# Mutations in a nanobody against a bacterial protein-tyrosine phosphatase

The target was a protein-tyrosine phosphatase from Bacillota, possibly a single domain of the enzyme.

Target sequence: MIKVMFVCHGNICRSPMAEFIMKKLVSDCGLTDEFYIASSATSTEELGNPVYPPARSELAEHSIGCAGKTAVQLRKSDYEKYDYFIGMDTANIRNMNRIF

Starting nanobody, numbered sequentially along the chain: QVQLVESGGGSVQAGGSLRLSCAASGVTLSNYDIGWFRQAPGKQREFVAAIYRRGGKKYYADSVKGRFTITRDNAKNTMYLQMDSLKPEDTAVYYCNAYTSDDDEPEENYWGQGTQVTVSS

Predicted complex (target, then binder):
């Protein structure tokens, strides 16, 4: 099983979009059992908030749901739990390196 | 039964103002992330403004920032959209929305029926 963590600043827009888009693609290919996909934030600004309304609307237009998602913080302990960490910009990568 | 009822729409000259209201029943709006969307004829529904229930953070579409103000009155279970400096491009049906999503719970997503706003040049 391949474990992927998408990371952005707030975890309400870019990284949740990537998470749910990838979940949809994996499901369409019949590979759901081969992937574990999540997303988290490098900051605490949005913790507990659901996906940003424009992002949620855009996902819905492509028949992609995001039910149950709220912003969570990237933890140092996640380093050992995931195979890939994917940042949305260079600041995400820099901040992720500071946490790990 | 959950209902969101928009009011305050109408026709106005460019540069004018309108205030939209969304009264809720069957839910307590303070438990939801709330917002306004709009749809012009032949276009996709687009985001206008929102308030997150946690922390009261407000977000606006770039096209309305500085001209529109979203507010919430929890005592009246009502949210508002103050629209100032209106432009013909703001002509649309405006919908209020109440949304919540939580771990392992069904997503709740409620929409009003819409109110027409028409801005003439």
């Amino acid at each position: 099983m391949i474990k992927v963590m998408f990371v952005c600043h707030g975890n309400i827009c870019r990284s949740p979009m990537a998470e749910f888009i990838m979940k949809k693609l994996v499901s369409d290919c019949g590979l759901t059992d081969e992937f574990y996909i999540a997303s988290s934030a490098t900051s605490t600004e949005e913790l507990g908030n659901p996906v940003y309304p424009p992002a949620r609307s855009e996902l819905a237009e492509h028949s992609i749901g995001c039910a149950g998602k709220t912003a969570v913080q990237l933890r140092k302990s996640d380093y050992e739990k995931y195979d890939y960490f994917i940042g949305m910009d260079t600041a995400n990568i820099r901040n992720m390196n500071r946490i790990f | 039964q959950v209902q969101l009822v928009e009011s305050g729409g109408g026709s106005v000259q460019a540069g004018g103002s309108l205030r939209l209201s969304c009264a809720a029943s069957g839910v307590t709006l303070s438990n939801y992330d709330i917002g306004w969307f709009r749809q012009a004829p032949g276009k996709q529904r687009e985001f206008v403004a929102a308030i997150y229930r946690r922390g009261g953070k407000k977000y606006y579409a770039d096209s309305v920032k500085g001209r529109f103000t979203i507010t919430r009155d929890n005592a009246k279970n009502t949210m508002y959209l103050q629209m100032d400096s209106l432009k013909p491009e703001d002509t649309a049906v405006y919908y209020c929305n109440a949304y919540t999503s939580d771990d392992d719970e069904p997503e709740e997503n409620y929409w009003g029926q819409g109110t027409q706003v028409t801005v003439s040049s």

All structures and binding effects described here are computational predictions, not experimental measurements.

## Y59L and Y99M

The first design replaced two binder tyrosines. Y59, in CDR2, had hydrogen-bonded to target E46 and packed against target Y52, while Y99, in CDR3, had rested on target P50 and R56. Following Y59L and Y99M, predicted binding was greatly reduced, and the starting design was kept. The variant could not be placed reliably on the target. Both mutations removed a ring and a hydroxyl, and either or both could have been responsible.

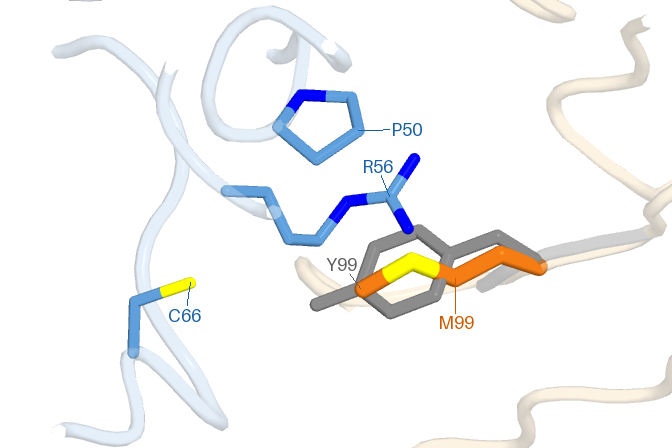
Y99M overlaid on the earlier pose near target P50, R56 and C66, with the old side chain gray, the new one orange and target residues blue. Throughout, dashed lines are the polar contacts of just the one model drawn; the text counts only contacts that most of the models share.

## D33I and K57H

Binder D33, in CDR1, had packed against target P50, and binder K57, in CDR2, had formed a salt bridge with target E46. The predicted affinity conferred by D33I and K57H fell far below that of the best design so far. No dependable binding mode emerged. Histidine is shorter than lysine and mostly neutral, so it probably made a poor partner for the glutamate, but its effect could not be separated from that of the branched isoleucine.

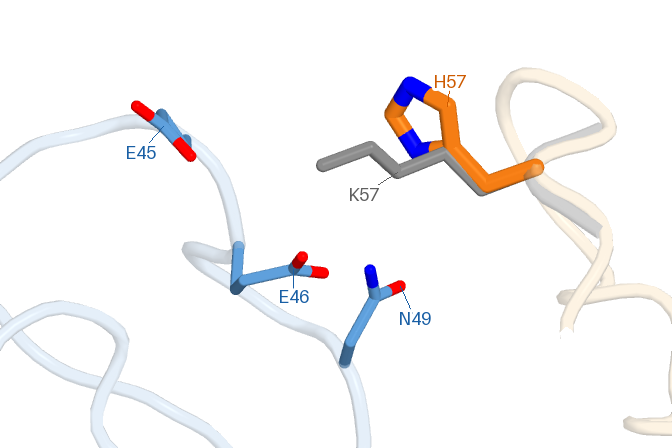
K57H overlaid on the earlier pose, with target E45, E46 and N49.

## Y52F

Binder Y52, in CDR2, had packed against target I12, N49 and P50 and hydrogen-bonded to the backbone of target P50 and Y52. The binder carrying Y52F was predicted to underperform the best design so far by a wide margin. Its position on the target was uncertain. Phenylalanine lacks only the hydroxyl of tyrosine, which suggested that the backbone hydrogen bonds anchored the ring.

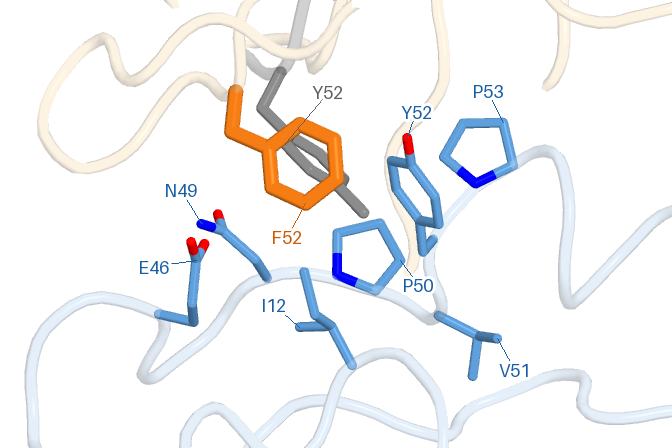
Y52F in the binder, with target I12, N49, P50 and Y52.

## Y99H

This design changed only binder Y99, which had lain against target P50 and R56. Relative to the best design so far, predicted binding deteriorated with Y99H, and the mutation was dropped. The model gave no trustworthy arrangement of the complex. The smaller, more polar histidine ring may have covered the proline and arginine less well.

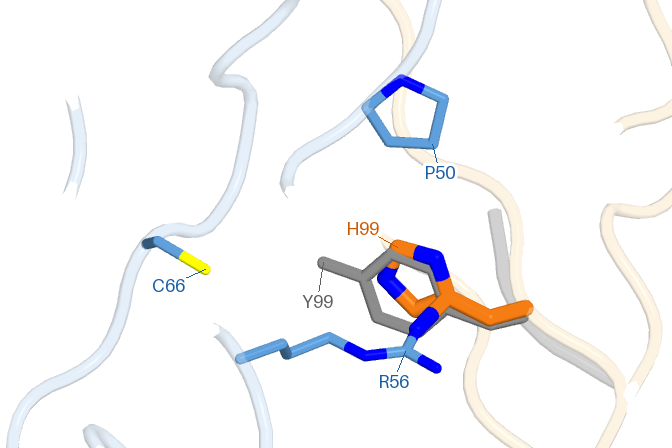
Y99H beside target P50, R56 and C66.

## Y59N

Binder Y59, with its hydrogen bond to target E46 and its packing on target Y52, was next changed alone. Following Y59N, computed binding was sharply reduced, and the binder had no well-defined placement. Asparagine can donate hydrogen bonds, but it has neither the reach nor the broad face of tyrosine. Leucine had lacked these too, so the site probably called for a long aromatic side chain with a polar tip.

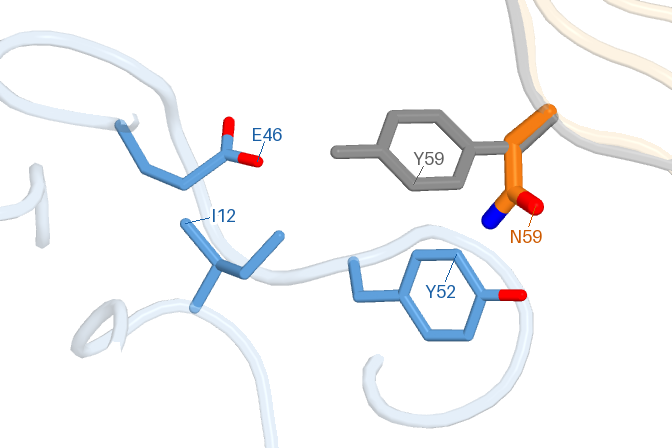
Y59N overlaid on the earlier pose, with target I12, E46 and Y52.

## Y99F and S101A

In the binder's CDR3, Y99 had packed on target P50 and R56, and S101 had hydrogen-bonded to the backbone of target G68. The expected affinity conferred by Y99F and S101A trailed far behind that of the best design so far. The complex could not be modelled with confidence. Each mutation deleted a hydroxyl. Only the serine had an identified hydrogen bond to the target, but the pair did not reveal which loss mattered.

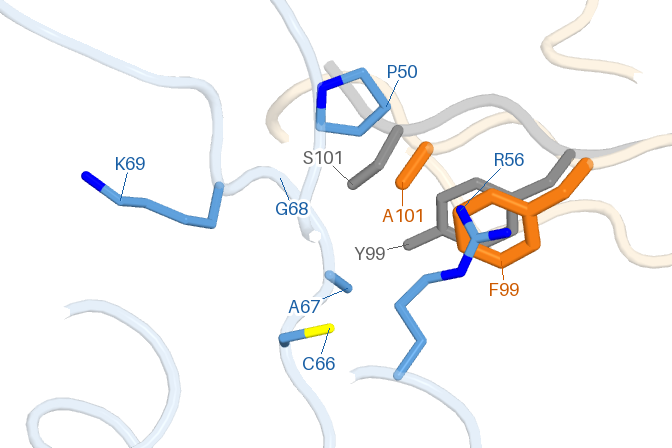
Y99F and S101A, with target P50, R56, A67 and G68.

## S101H

Binder S101, the partner of the target's G68 backbone, was then mutated by itself. The binder carrying S101H was predicted to bind much more weakly than the best design so far, and its orientation was unresolved. Histidine can form hydrogen bonds, but its bulky, rigid ring may have been unable to present a polar atom properly so close to the target's main chain.

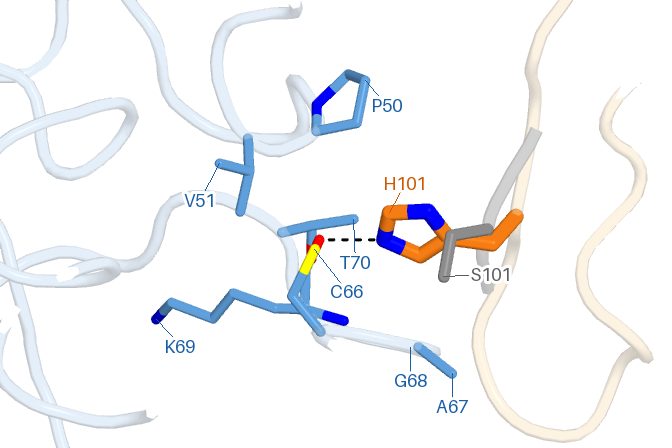
S101H near target C66, A67, G68 and K69.

## G55R

Binder G55, in CDR2, had made no consistent contact with the target. With G55R, predicted binding improved relative to the starting sequence, and this became the best design so far. The arginine hydrogen-bonded to the backbone of target E45 and L47. Its long side chain apparently reached a loop that glycine could not, without sacrificing an existing contact. Positive charge may also have suited the neighborhood of target E45 and E46.

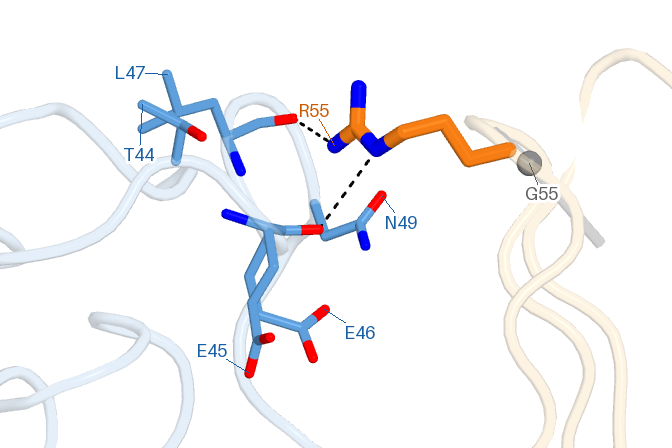
G55R beside target E45, E46 and L47.

## Y52K and N109D

This design, built on G55R, changed two binder residues. Y52 had packed on target I12, N49 and P50 and bonded to the target backbone, while N109, in CDR3, had only grazed target R56. Following Y52K and N109D, predicted binding was greatly reduced, and no credible complex was obtained. Given the earlier Y52F result, replacing the ring and hydroxyl with a flexible, charged chain was the likelier cause, although neither mutation was isolated.

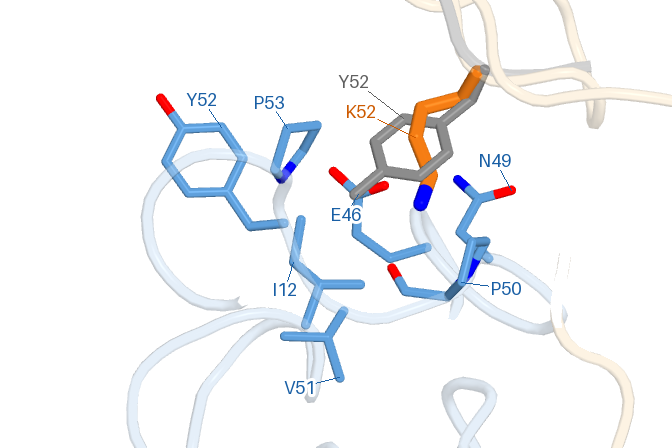
Binder Y52K overlaid on the earlier pose, with target I12, N49, P50 and Y52.

## Y99W and E107I

Binder Y99 had contacted target P50 and R56, and binder E107, also in CDR3, had packed against target A67. The computed affinity conferred by Y99W and E107I was far lower than that of the best design so far. The binding geometry remained uncertain. Tryptophan may have been too large for the tyrosine's place, or isoleucine may have disturbed the loop, but no reliable contacts were available to decide.

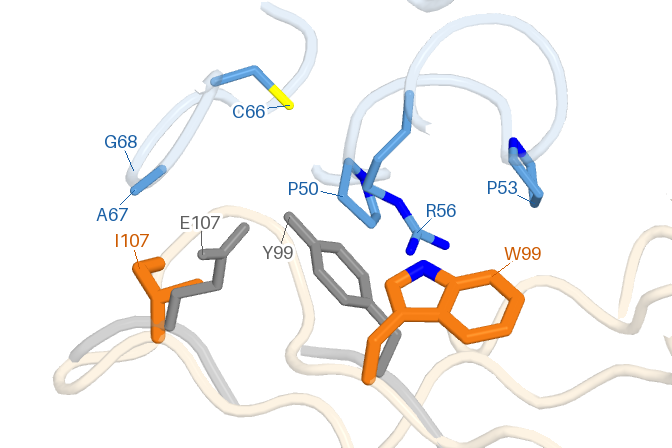
Y99W and E107I overlaid on the earlier pose, with target P50, R56 and A67.

## Y99R and D102Y

The binder's Y99, on target P50 and R56, was mutated together with its D102, which had brushed target G68 and T70. The binder carrying Y99R and D102Y was predicted to fall well short of the best design so far. It could not be positioned with confidence. An arginine facing target R56 might have been repelled, though the added bulk at binder position 102 could also have contributed.

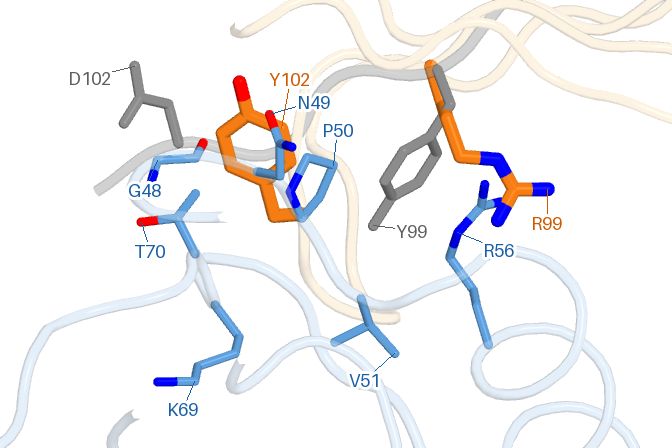
Y99R and D102Y overlaid on the earlier pose, with target P50, R56 and T70.

## D33S

Binder D33 had packed against target P50. Relative to the best design so far, predicted binding deteriorated severely with D33S alone, leaving no reliable model of the complex. That modest contact did not explain so large an effect. The aspartate may have helped organize the binder's own loops, a role that neither serine nor the earlier isoleucine would necessarily fill.

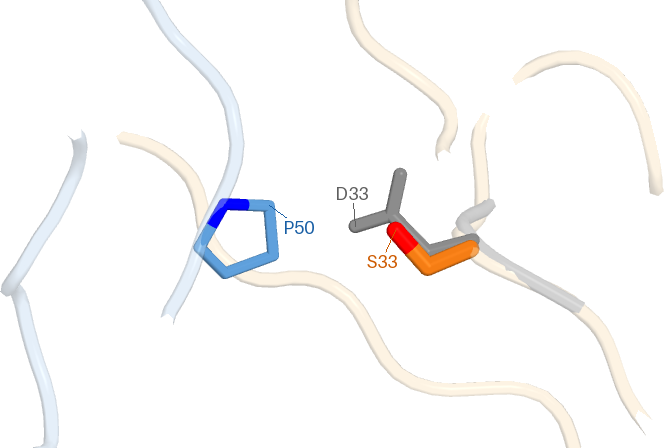
D33S overlaid on the earlier pose, next to target P50.

## S101N and N109D

Binder S101 had hydrogen-bonded to the backbone of target G68, and binder N109 had lightly touched target R56. Following S101N and N109D, predicted binding was enhanced, and both joined G55R in the best design so far. N101 kept the bond to G68, added one to the backbone of target C66 and packed against target A67. A compact amide, both donor and acceptor, plausibly fitted this stretch better than histidine or alanine. D109 made no steady target contact here, but its charge may have helped, so the gain belonged to the pair.

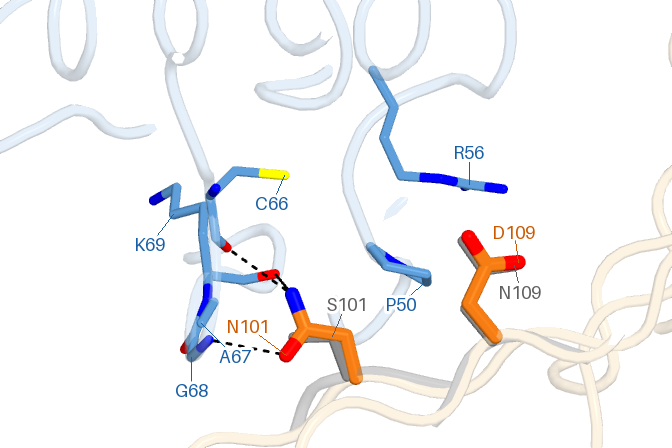
S101N and N109D, with target R56, C66, A67 and G68.

## D103P

Binder D103, in CDR3, had hydrogen-bonded to target T70. The predicted affinity conferred by D103P exceeded that of the best design so far, and the mutation was carried forward. The proline lost the hydrogen bond and only skimmed target G68 and T70, so the contacts did not account for the gain. Proline restricts the backbone and may have held CDR3 nearer its bound shape.

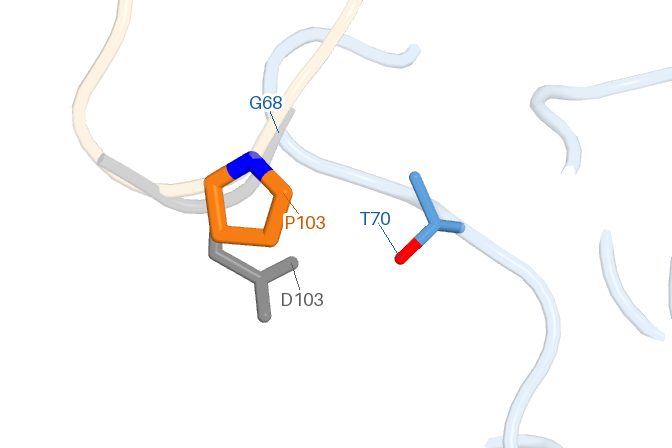
D103P beside target G68 and T70.

## Y52F with the accumulated mutations

Y52F was introduced again, now alongside G55R, S101N, D103P and N109D. Binder Y52 had still packed on target I12, N49 and P50 and bonded to the backbone of target P50 and Y52. The binder carrying Y52F was predicted to underperform the best design so far substantially. This time its contacts could be read: the phenylalanine packed on target N49, P50 and P53, but the I12 contact and backbone hydrogen bonds were gone. Ring packing evidently could not substitute for the hydroxyl.

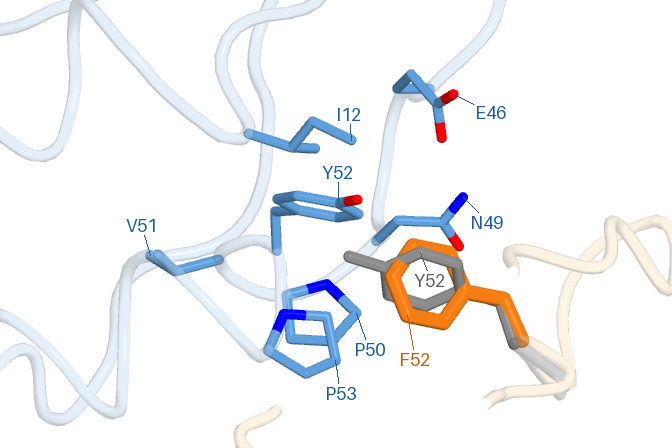
Y52F in the binder, with target I12, N49, P50, Y52 and P53.

## K57L

Binder K57 had by now formed salt bridges with both target E45 and E46. Relative to the best design so far, predicted binding declined with K57L, and the lysine was retained. Leucine made only glancing contact with target E45, E46 and N49. Binder P103 gained packing against target T70, but this apparently did not offset the loss of charge pairing.

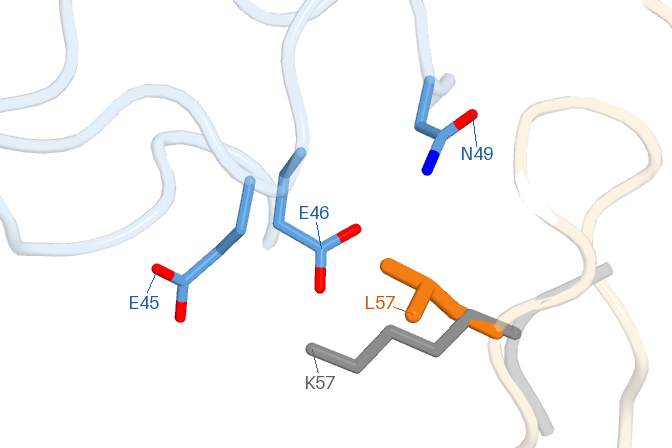
K57L beside target E45, E46 and N49.

## The best design and the target's preferences

The best design overall carried G55R, S101N, D103P and N109D. It was predicted to bind far better than the starting nanobody, with moderate confidence in the modelled interface.

Final sequence: QVQLVESGGGSVQAGGSLRLSCAASGVTLSNYDIGWFRQAPGKQREFVAAIYRRRGKKYYADSVKGRFTITRDNAKNTMYLQMDSLKPEDTAVYYCNAYTNDPDEPEEDYWGQGTQVTVSS

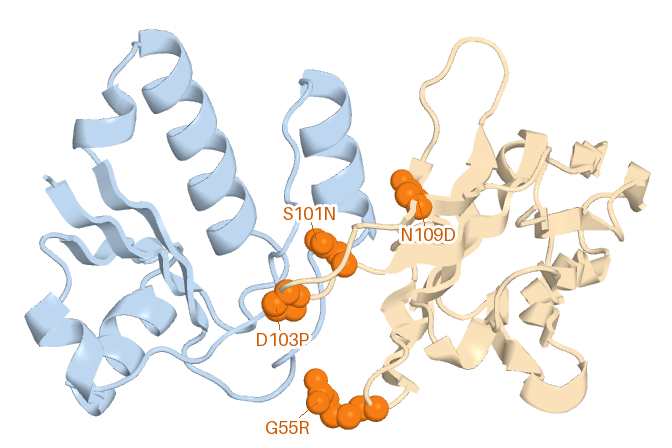
The whole final complex, with the target pale blue, the binder pale orange and the side chains that differ from the start as orange spheres.

The predictions favored three binder tyrosines. Y52 needed its hydroxyl for the backbone of target P50 and Y52. Y59 spanned target I12, E46 and Y52, and Y99 covered target P50 and R56. Every design that replaced one of them fared worse, although for Y99 only histidine was tried alone. Binder D33 was also best left against target P50. Framework F47 packed on target P53 and P54 but was never varied.

Along the target's acidic loop, the predictions favored long, positive binder side chains: K57 paired with target E45 and E46, while R54 and R55 bonded to the backbone of target G48 and L47, respectively. In CDR3 they favored proline at 103 and, as a pair, a compact amide at 101 for the target's C66 and G68 backbone with an aspartate at 109, which formed a salt bridge to target R56 in the final model.

The changes to avoid, on these predictions, were replacing the tyrosines, removing the charge at binder positions 33 or 57, and putting a bulky ring at 101.